Editing a nanobody against a plant RRM protein

The starting design is a 123-residue nanobody that sits against helices of an RRM domain-containing protein from flowering plants. All structures and outcomes here come from computer predictions of the interface, not from measurements.

Target sequence: MDCVVQNYTAGNPAPVLYVKNLAKDVIADDFYYIFGSLFGSVEAAKSGLQVKLMQEGRMRGQAFLTFPSIELAHLALNRVNGYVLKGKPMIIQFGRNPLLLKLDLVHLLYNR

Starting nanobody: QVQLQESGGGLVQAGSSLRLACAATGSGFIISLMGWYRQAPGKQRGMVAIIFSSGNTHYADSVKGRFTISRDNAKNTVYLQMNSLKPEDTATYYCHAAVRWRYSSSNRLYEYWGQGTQVTVSS

Folding the sequences together gives this model.
Amino acid sequence: MDCVVQNYTAGNPAPVLYVKNLAKDVIADDFYYIFGSLFGSVEAAKSGLQVKLMQEGRMRGQAFLTFPSIELAHLALNRVNGYVLKGKPMIIQFGRNPLLLKLDLVHLLYNR
Amino acid sequence: QVQLQESGGGLVQAGSSLRLACAATGSGFIISLMGWYRQAPGKQRGMVAIIFSSGNTHYADSVKGRFTISRDNAKNTVYLQMNSLKPEDTATYYCHAAVRWRYSSSNRLYEYWGQGTQVTVSS
Repeated sequence: MDCVVQNYTAGNPAPVLYVKNLAKDVIADDFYYIFGSLFGSVEAAKSGLQVKLMQEGRMRGQAFLTFPSIELAHLALNRVNGYVLKGKPMIIQFGRNPLLLKLDLVHLLYNR
Repeated sequence: QVQLQESGGGLVQAGSSLRLACAATGSGFIISLMGWYRQAPGKQRGMVAIIFSSGNTHYADSVKGRFTISRDNAKNTVYLQMNSLKPEDTATYYCHAAVRWRYSSSNRLYEYWGQGTQVTVSS
């Protein structure tokens, strides 16, 4: 996936990433390994990253990833959107979250 | 383009301190975050500390209480104060920055890495 501008038009920054187009054999551990470097280790990712993986129903192949901060979620999206996981490129956008009421912090990071 | 220049590494005894510095140079960017990663031979590069433009910090569990990240915004420079060093802290330390270009309509972050500075802690 080399269309970077399209990846960043997926909504306002938030601490939650909404992931689509997952291969059906993806498991939660896949995300801990992908984000191990961002957290310092795989063990740290298991502690700091909340993974909600939709394995059945109409939302199968989708996941919500909750990061400790908006800033980390943004860095994570920037690094891995379009990354091919188990044969399918992930489509990642910021998700809706009640914590989006802290949009003022996001504006300070991106609005100039 | 953004360039990152690290300094301050070296060989020290366990229990010693070191201070790393990293200066970001270039024009037309706004720093969103800067930080330090480390990589020991045969290991994956992992985050050590991040300081965000907000002033918030984030540390790897293995360094909490021993390492402190700080910045000088006037110089676009970050520092890593490393106290109570242990042999397991031995690694190449890489400066990292994520920036936004000042006049871009995109909120994309662009990441840059330094060349690395070696820290070796002997027992």

Numbering runs sequentially along each chain rather than by an antibody scheme. The nanobody's CDR loops meet the target helix spanning E71 to R79. L33 in CDR1 rests on target L75, while F52 and H58 in CDR2 cover target L72. In CDR3, N107 and L109 make backbone hydrogen bonds to target H74 and N78, and E111 forms a salt bridge with target R79. The framework joins in, with Y37 bonding to target R79, and R45 and M47 to target S37. All edits are to the nanobody.

1. Q: What do N107V and L109H do together in CDR3? A: The design is expected to be a much weaker binder. Both original residues meet target H74, and L109 also bonds to target N78. The edited nanobody cannot be placed reliably, and neither edit can be singled out.

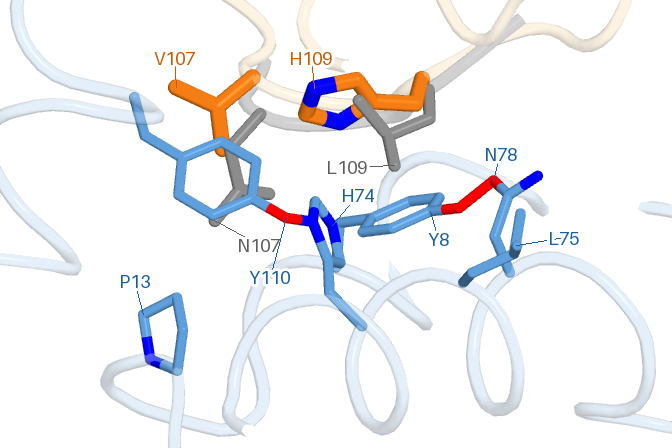
N107V and L109H overlaid on the earlier pose near target H74, L75 and N78, with old side chains gray, new ones orange and target residues blue. Throughout, dashed lines are the polar contacts of just the one model drawn; the description keeps to bonds found in a majority of the models.

2. Q: How does F52V in CDR2 fare? A: A stronger binder is expected, and this becomes the running best. Phenylalanine lies against target E71 and L72, valine against E71 alone. Nanobody S53 and S54 gain hydrogen bonds to E71 and H58 reaches target P68, though R45 loses its bond to target S37. The smaller side chain probably lets the loop settle closer.

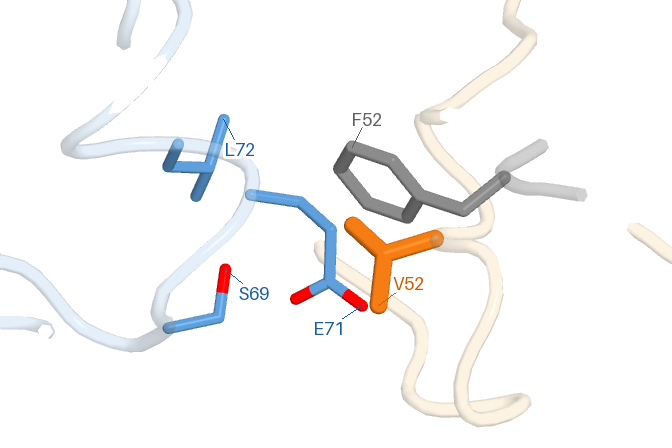
F52V beside target S69, E71 and L72.

3. Q: What about A98Y in CDR3? A: Expect a much weaker binder. Alanine only grazes target L75, and with tyrosine no dependable pose emerges. There may be too little room for a ring.

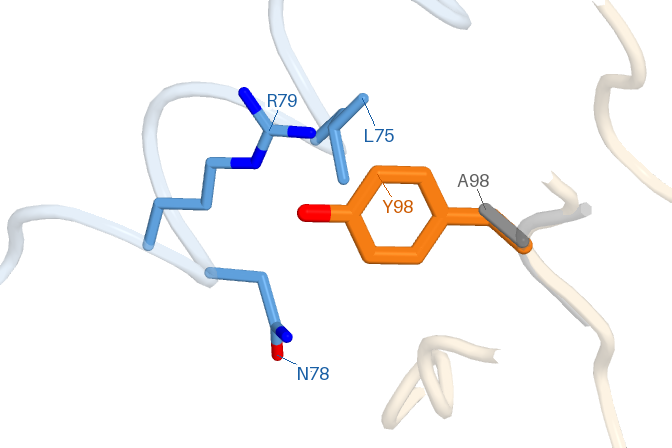
A98Y overlaid on the earlier pose, with target L75, N78 and R79.

4. Q: What follows from L109F in CDR3? A: This design is expected to bind much more weakly. Like leucine, phenylalanine contacts target H74, L75 and N78 and keeps the backbone bond to N78. Nanobody I50 and H96 gain contacts with target L72 and L75 respectively, while S54 loses its backbone bond to target E71. These modest changes do not explain so large a drop.

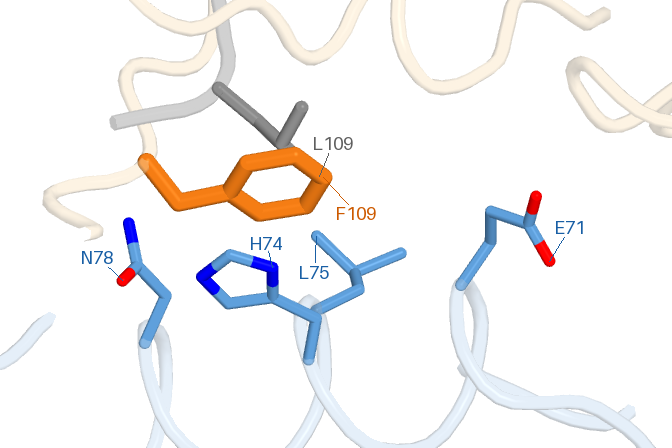
L109F with target E71, H74, L75 and N78.

5. Q: And L109K? A: Predicted binding is much weaker, with no reliable placement. Lysine brings a flexible, charged chain where leucine nestles among target H74, L75 and N78, a spot that seems to prefer a compact, nonpolar shape.

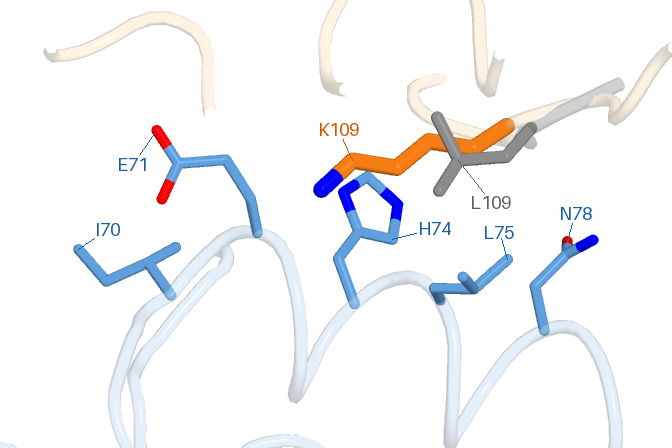
L109K overlaid on the earlier pose, with target H74, L75 and N78.

6. Q: What does S54L do in CDR2? A: It is expected to make a much weaker binder. Serine's backbone bonds to target E71, and the leucine version has no trustworthy pose. Leucine could in principle make the same bond, so its bulk may be the difficulty.

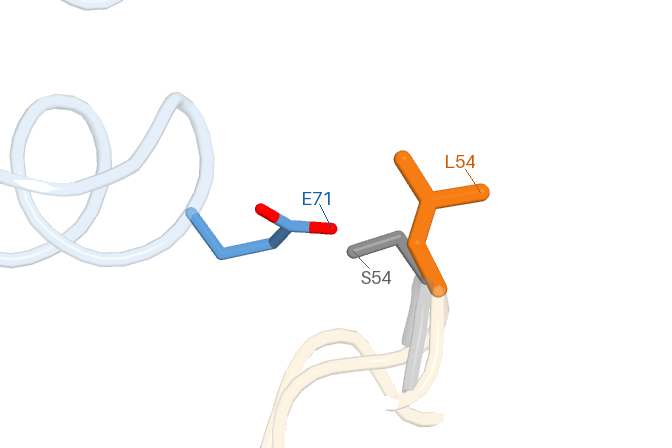
S54L overlaid on the earlier pose, beside target E71.

7. Q: How do H96Q and E111V combine in CDR3? A: The pair is expected to weaken binding greatly, and the pose becomes uncertain. H96 only brushes target L75 and R79, whereas E111 lies against both and pairs with R79's positive charge. Valine cannot form that salt bridge, but this design does not separate the edits.

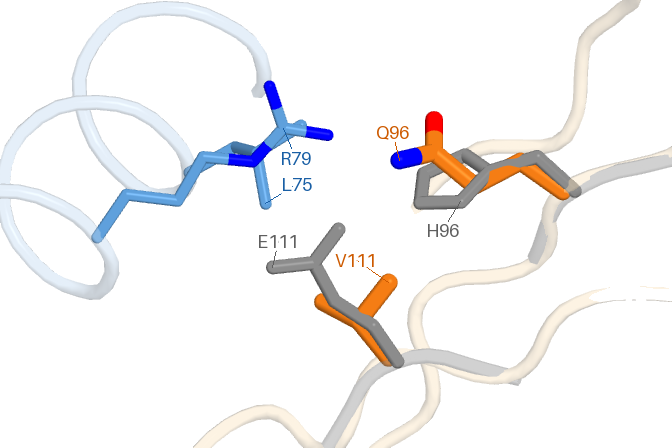
H96Q and E111V overlaid on the earlier pose, with target L75 and R79.

8. Q: What happens with V52T? A: Expected binding is about the same, so the running best keeps valine. Threonine has a similar branched shape and also touches target E71, while nanobody S54 adds a hydrogen bond to E71. Size appears to matter more than polarity here.

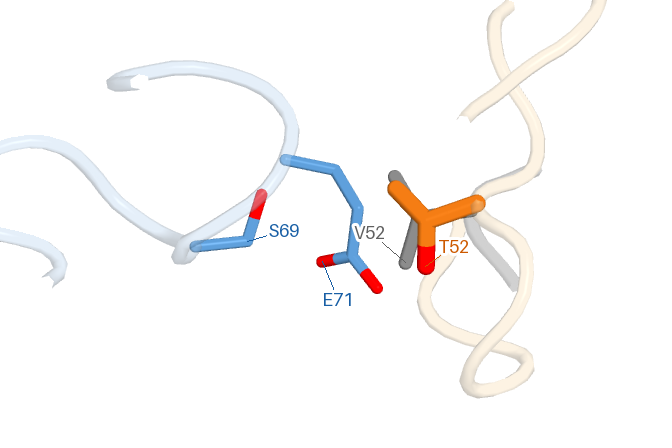
V52T beside target S69 and E71.

9. Q: Where does I50Y in CDR2 lead? A: To what is expected to be a weaker binder. Isoleucine skims target L38 and L72, and tyrosine presses more fully on L72. However, nanobody H58 loses target P68 and L72, and S54 loses its backbone bond to target E71. The ring seems to gain its contact at its neighbors' expense.

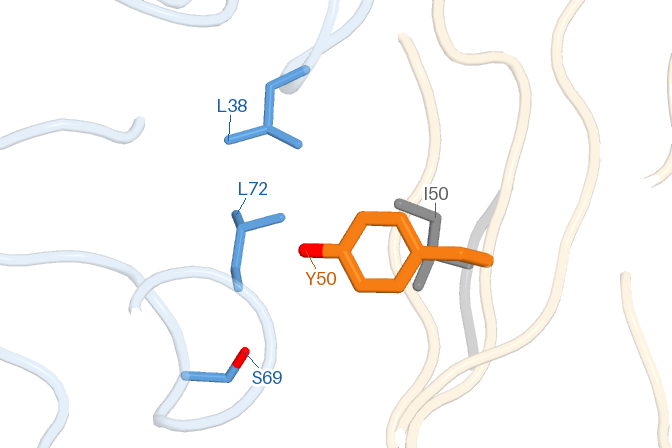
I50Y with target L38, S69 and L72.

10. Q: What is the effect of L109Q? A: A much weaker binder is expected, with no settled pose. Glutamine is near leucine in size, but its polar amide is probably a poor replacement for hydrocarbon against target H74 and L75.

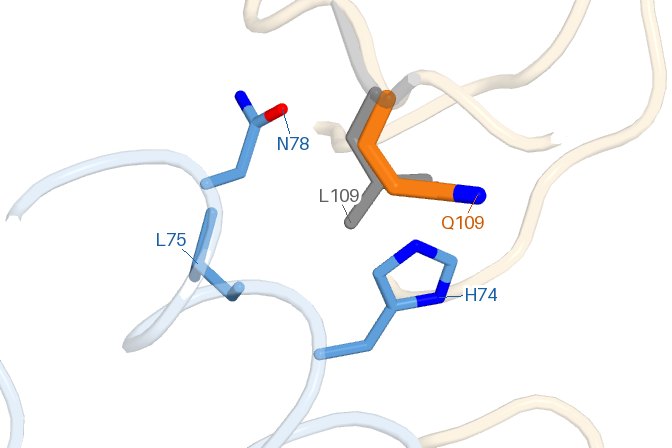
L109Q overlaid on the earlier pose, with target H74, L75 and N78.

11. Q: What about H96Q with L109N? A: This design is also predicted to bind far more weakly and cannot be placed with confidence. H96 has only glancing contact with target L75 and R79, while L109 fits against the helix. A polar asparagine failing there would match the earlier results, though H96Q may contribute.

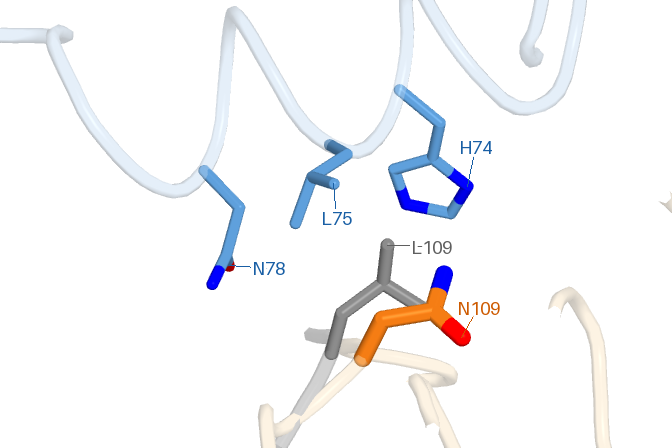
L109N overlaid on the earlier pose, with target H74, L75 and N78.

12. Q: How does H58R in CDR2 turn out? A: The expectation is a much weaker binder, without a reliable pose. Histidine rests on target P68 and L72, both nonpolar, and arginine's long, charged side chain likely suits that patch poorly.

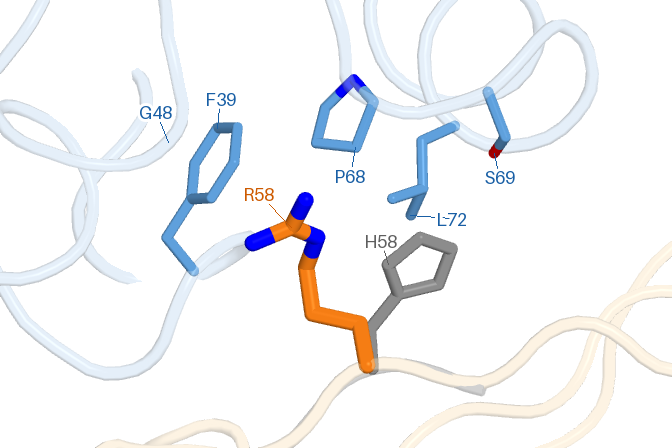
H58R overlaid on the earlier pose, with target F39, P68 and L72.

13. Q: What does E111A do alone? A: It is expected to give a much weaker binder, again with an uncertain pose. Alanine lacks both the charge to pair with target R79 and glutamate's reach across target L75. Losing E111 is thus enough for a large predicted drop, even with H96 intact.

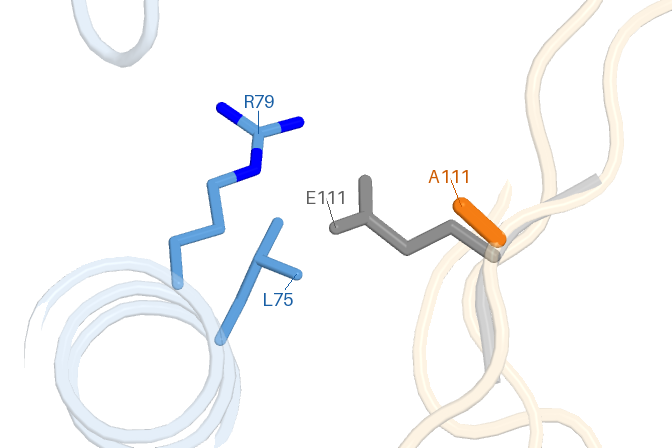
E111A overlaid on the earlier pose, with target L75 and R79.

14. Q: What comes of N56G in CDR2 with N107L in CDR3? A: The design is expected to be a stronger binder, and both edits enter the running best. Position 56 has no steady target contact before or after. L107 touches target P13 and makes a backbone bond to target H74, just as asparagine does. Elsewhere, nanobody S54 adds a hydrogen bond to target E71, and R100 leans on target Y110 and bonds to its backbone. Glycine may ease the CDR2 turn and leucine may suit the proline, but neither edit can be credited alone.

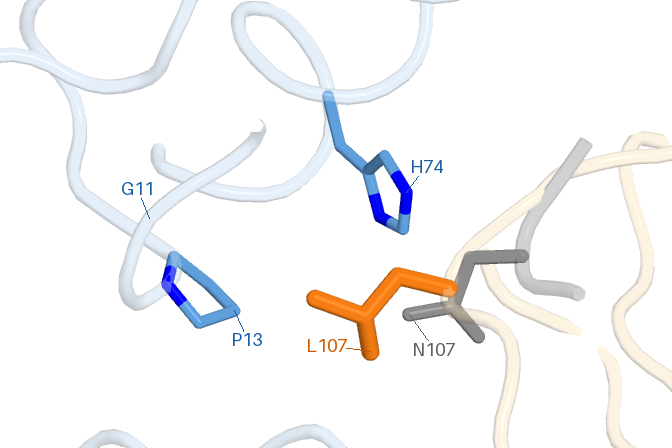
N107L with target G11, P13 and H74.

15. Q: What does S53L change in CDR2? A: Weaker binding is expected. Serine hydrogen-bonds to target E71, whereas leucine merely lies against it. The pose shifts, separating nanobody L107 from target P13 and breaking R100's bond to target Y110. A small hydroxyl seems the better partner for this glutamate.

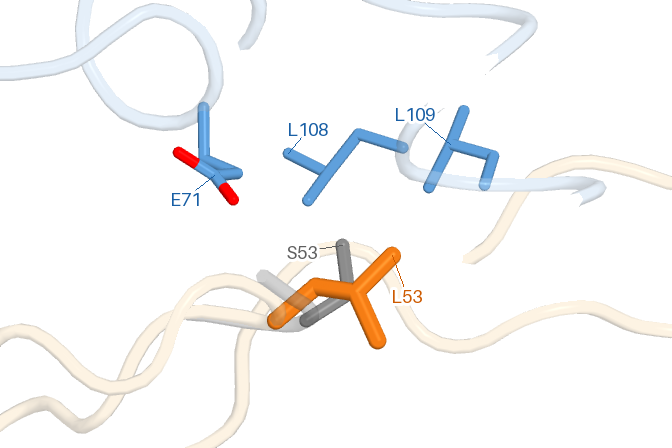
S53L with target E71, L108 and L109.

16. Q: How does L109K fare on the current running best? A: Once more, it is expected to be a much weaker binder with no dependable pose. Leucine still lies against target H74, L75 and N78, and the intervening edits do not make lysine tolerable there.

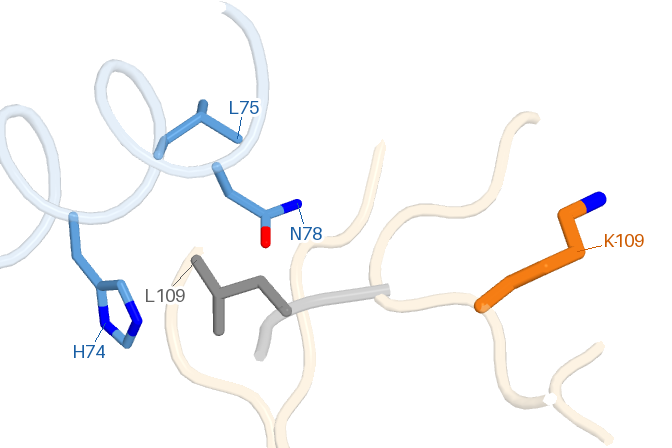
L109K overlaid on the earlier pose, beside target H74, L75 and N78.

17. Q: What about H58M? A: This is expected to be a stronger binder and takes over as the running best. Methionine keeps the contact with target L72 and trades target P68 for F39. Its flexible, nonpolar chain plausibly fits that hydrophobic pair better than histidine or arginine. The predicted gain comes despite nanobody R100 losing its bond to target Y110.

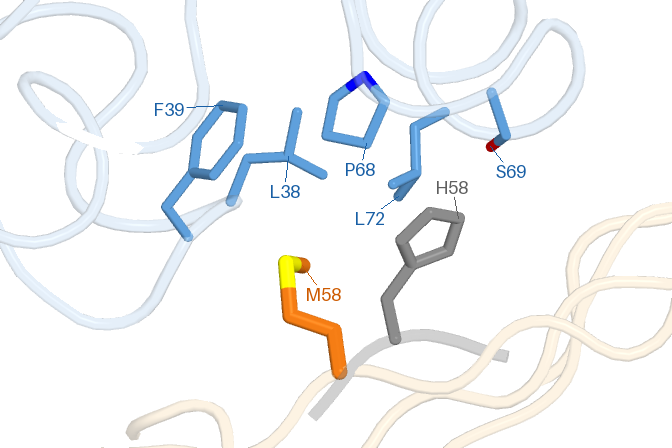
H58M with target F39, P68 and L72.

18. Q: What does L33W do in CDR1? A: Binding is expected to be much weaker. Leucine sits against target E71 and L75, and the tryptophan version finds no convincing pose. Its double ring may be too large for the space.

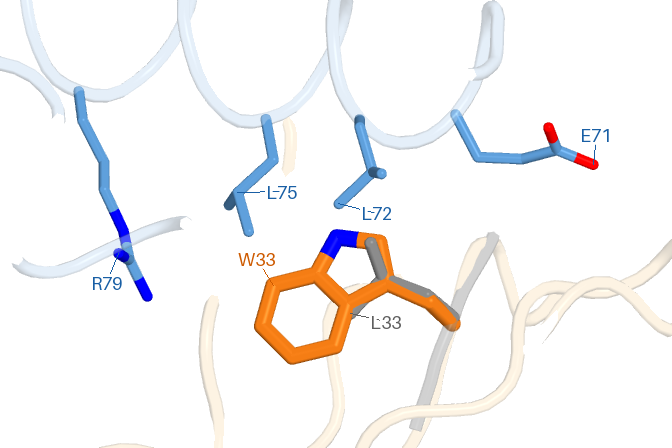
L33W overlaid on the earlier pose, with target E71, L72 and L75.

19. Q: How do S54N in CDR2 and H96Y in CDR3 fare together? A: They are expected to yield a much weaker binder. N54 keeps the backbone bond to target E71 but drops serine's additional hydrogen bond. Y96 goes beyond histidine's light touch, resting on target L75 and bonding to target R79. Yet the pose shifts, with nanobody L33 losing contact with E71, and E111 no longer packing against R79. Either edit could be responsible.

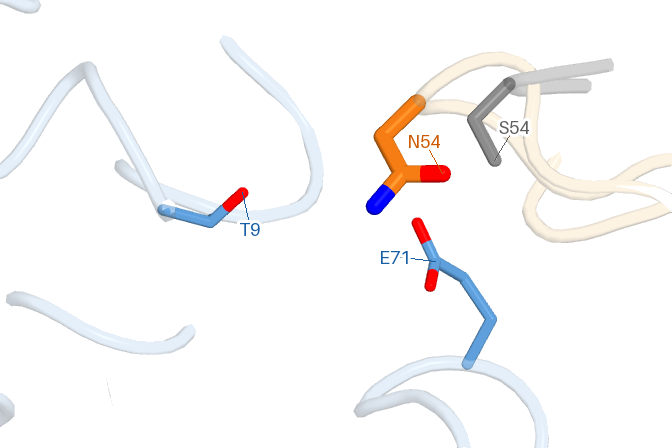
S54N with target T9 and E71.

The best design overall is design 17, carrying F52V, N56G, H58M and N107L. It is expected to be a much stronger binder than the start, and its predicted interface is confident.

Final nanobody: QVQLQESGGGLVQAGSSLRLACAATGSGFIISLMGWYRQAPGKQRGMVAIIVSSGGTMYADSVKGRFTISRDNAKNTVYLQMNSLKPEDTATYYCHAAVRWRYSSSLRLYEYWGQGTQVTVSS

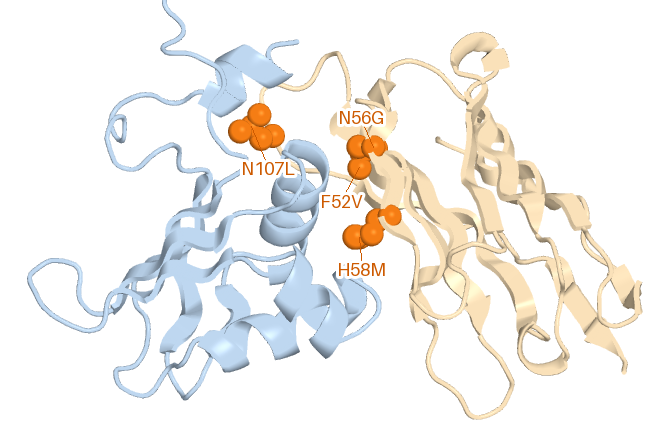
The final complex, with the target pale blue, the nanobody pale orange and side chains that differ from the start as orange spheres.

The predictions favor a binder that follows the target's E71 to R79 helix with modestly sized side chains. At one end, target E71 is best met by serines at nanobody 53 and 54, beside a small valine or threonine at 52. At the other, target R79 pairs with glutamate at nanobody 111. Between them, nanobody L109 fits against target H74, L75 and N78, and no tested replacement is tolerated, while L107 holds a backbone bond to H74. Nonpolar residues complete the interface: nanobody L33 on target L75, I50 on target L72, M58 on target F39 and L72, and M47 on target F39 and G40.

The predictions argue against large rings at nanobody 33, 50, 52, 98 and 109, leucine at 53 or 54, arginine at 58, polar or charged residues at 109, and losing the glutamate at 111.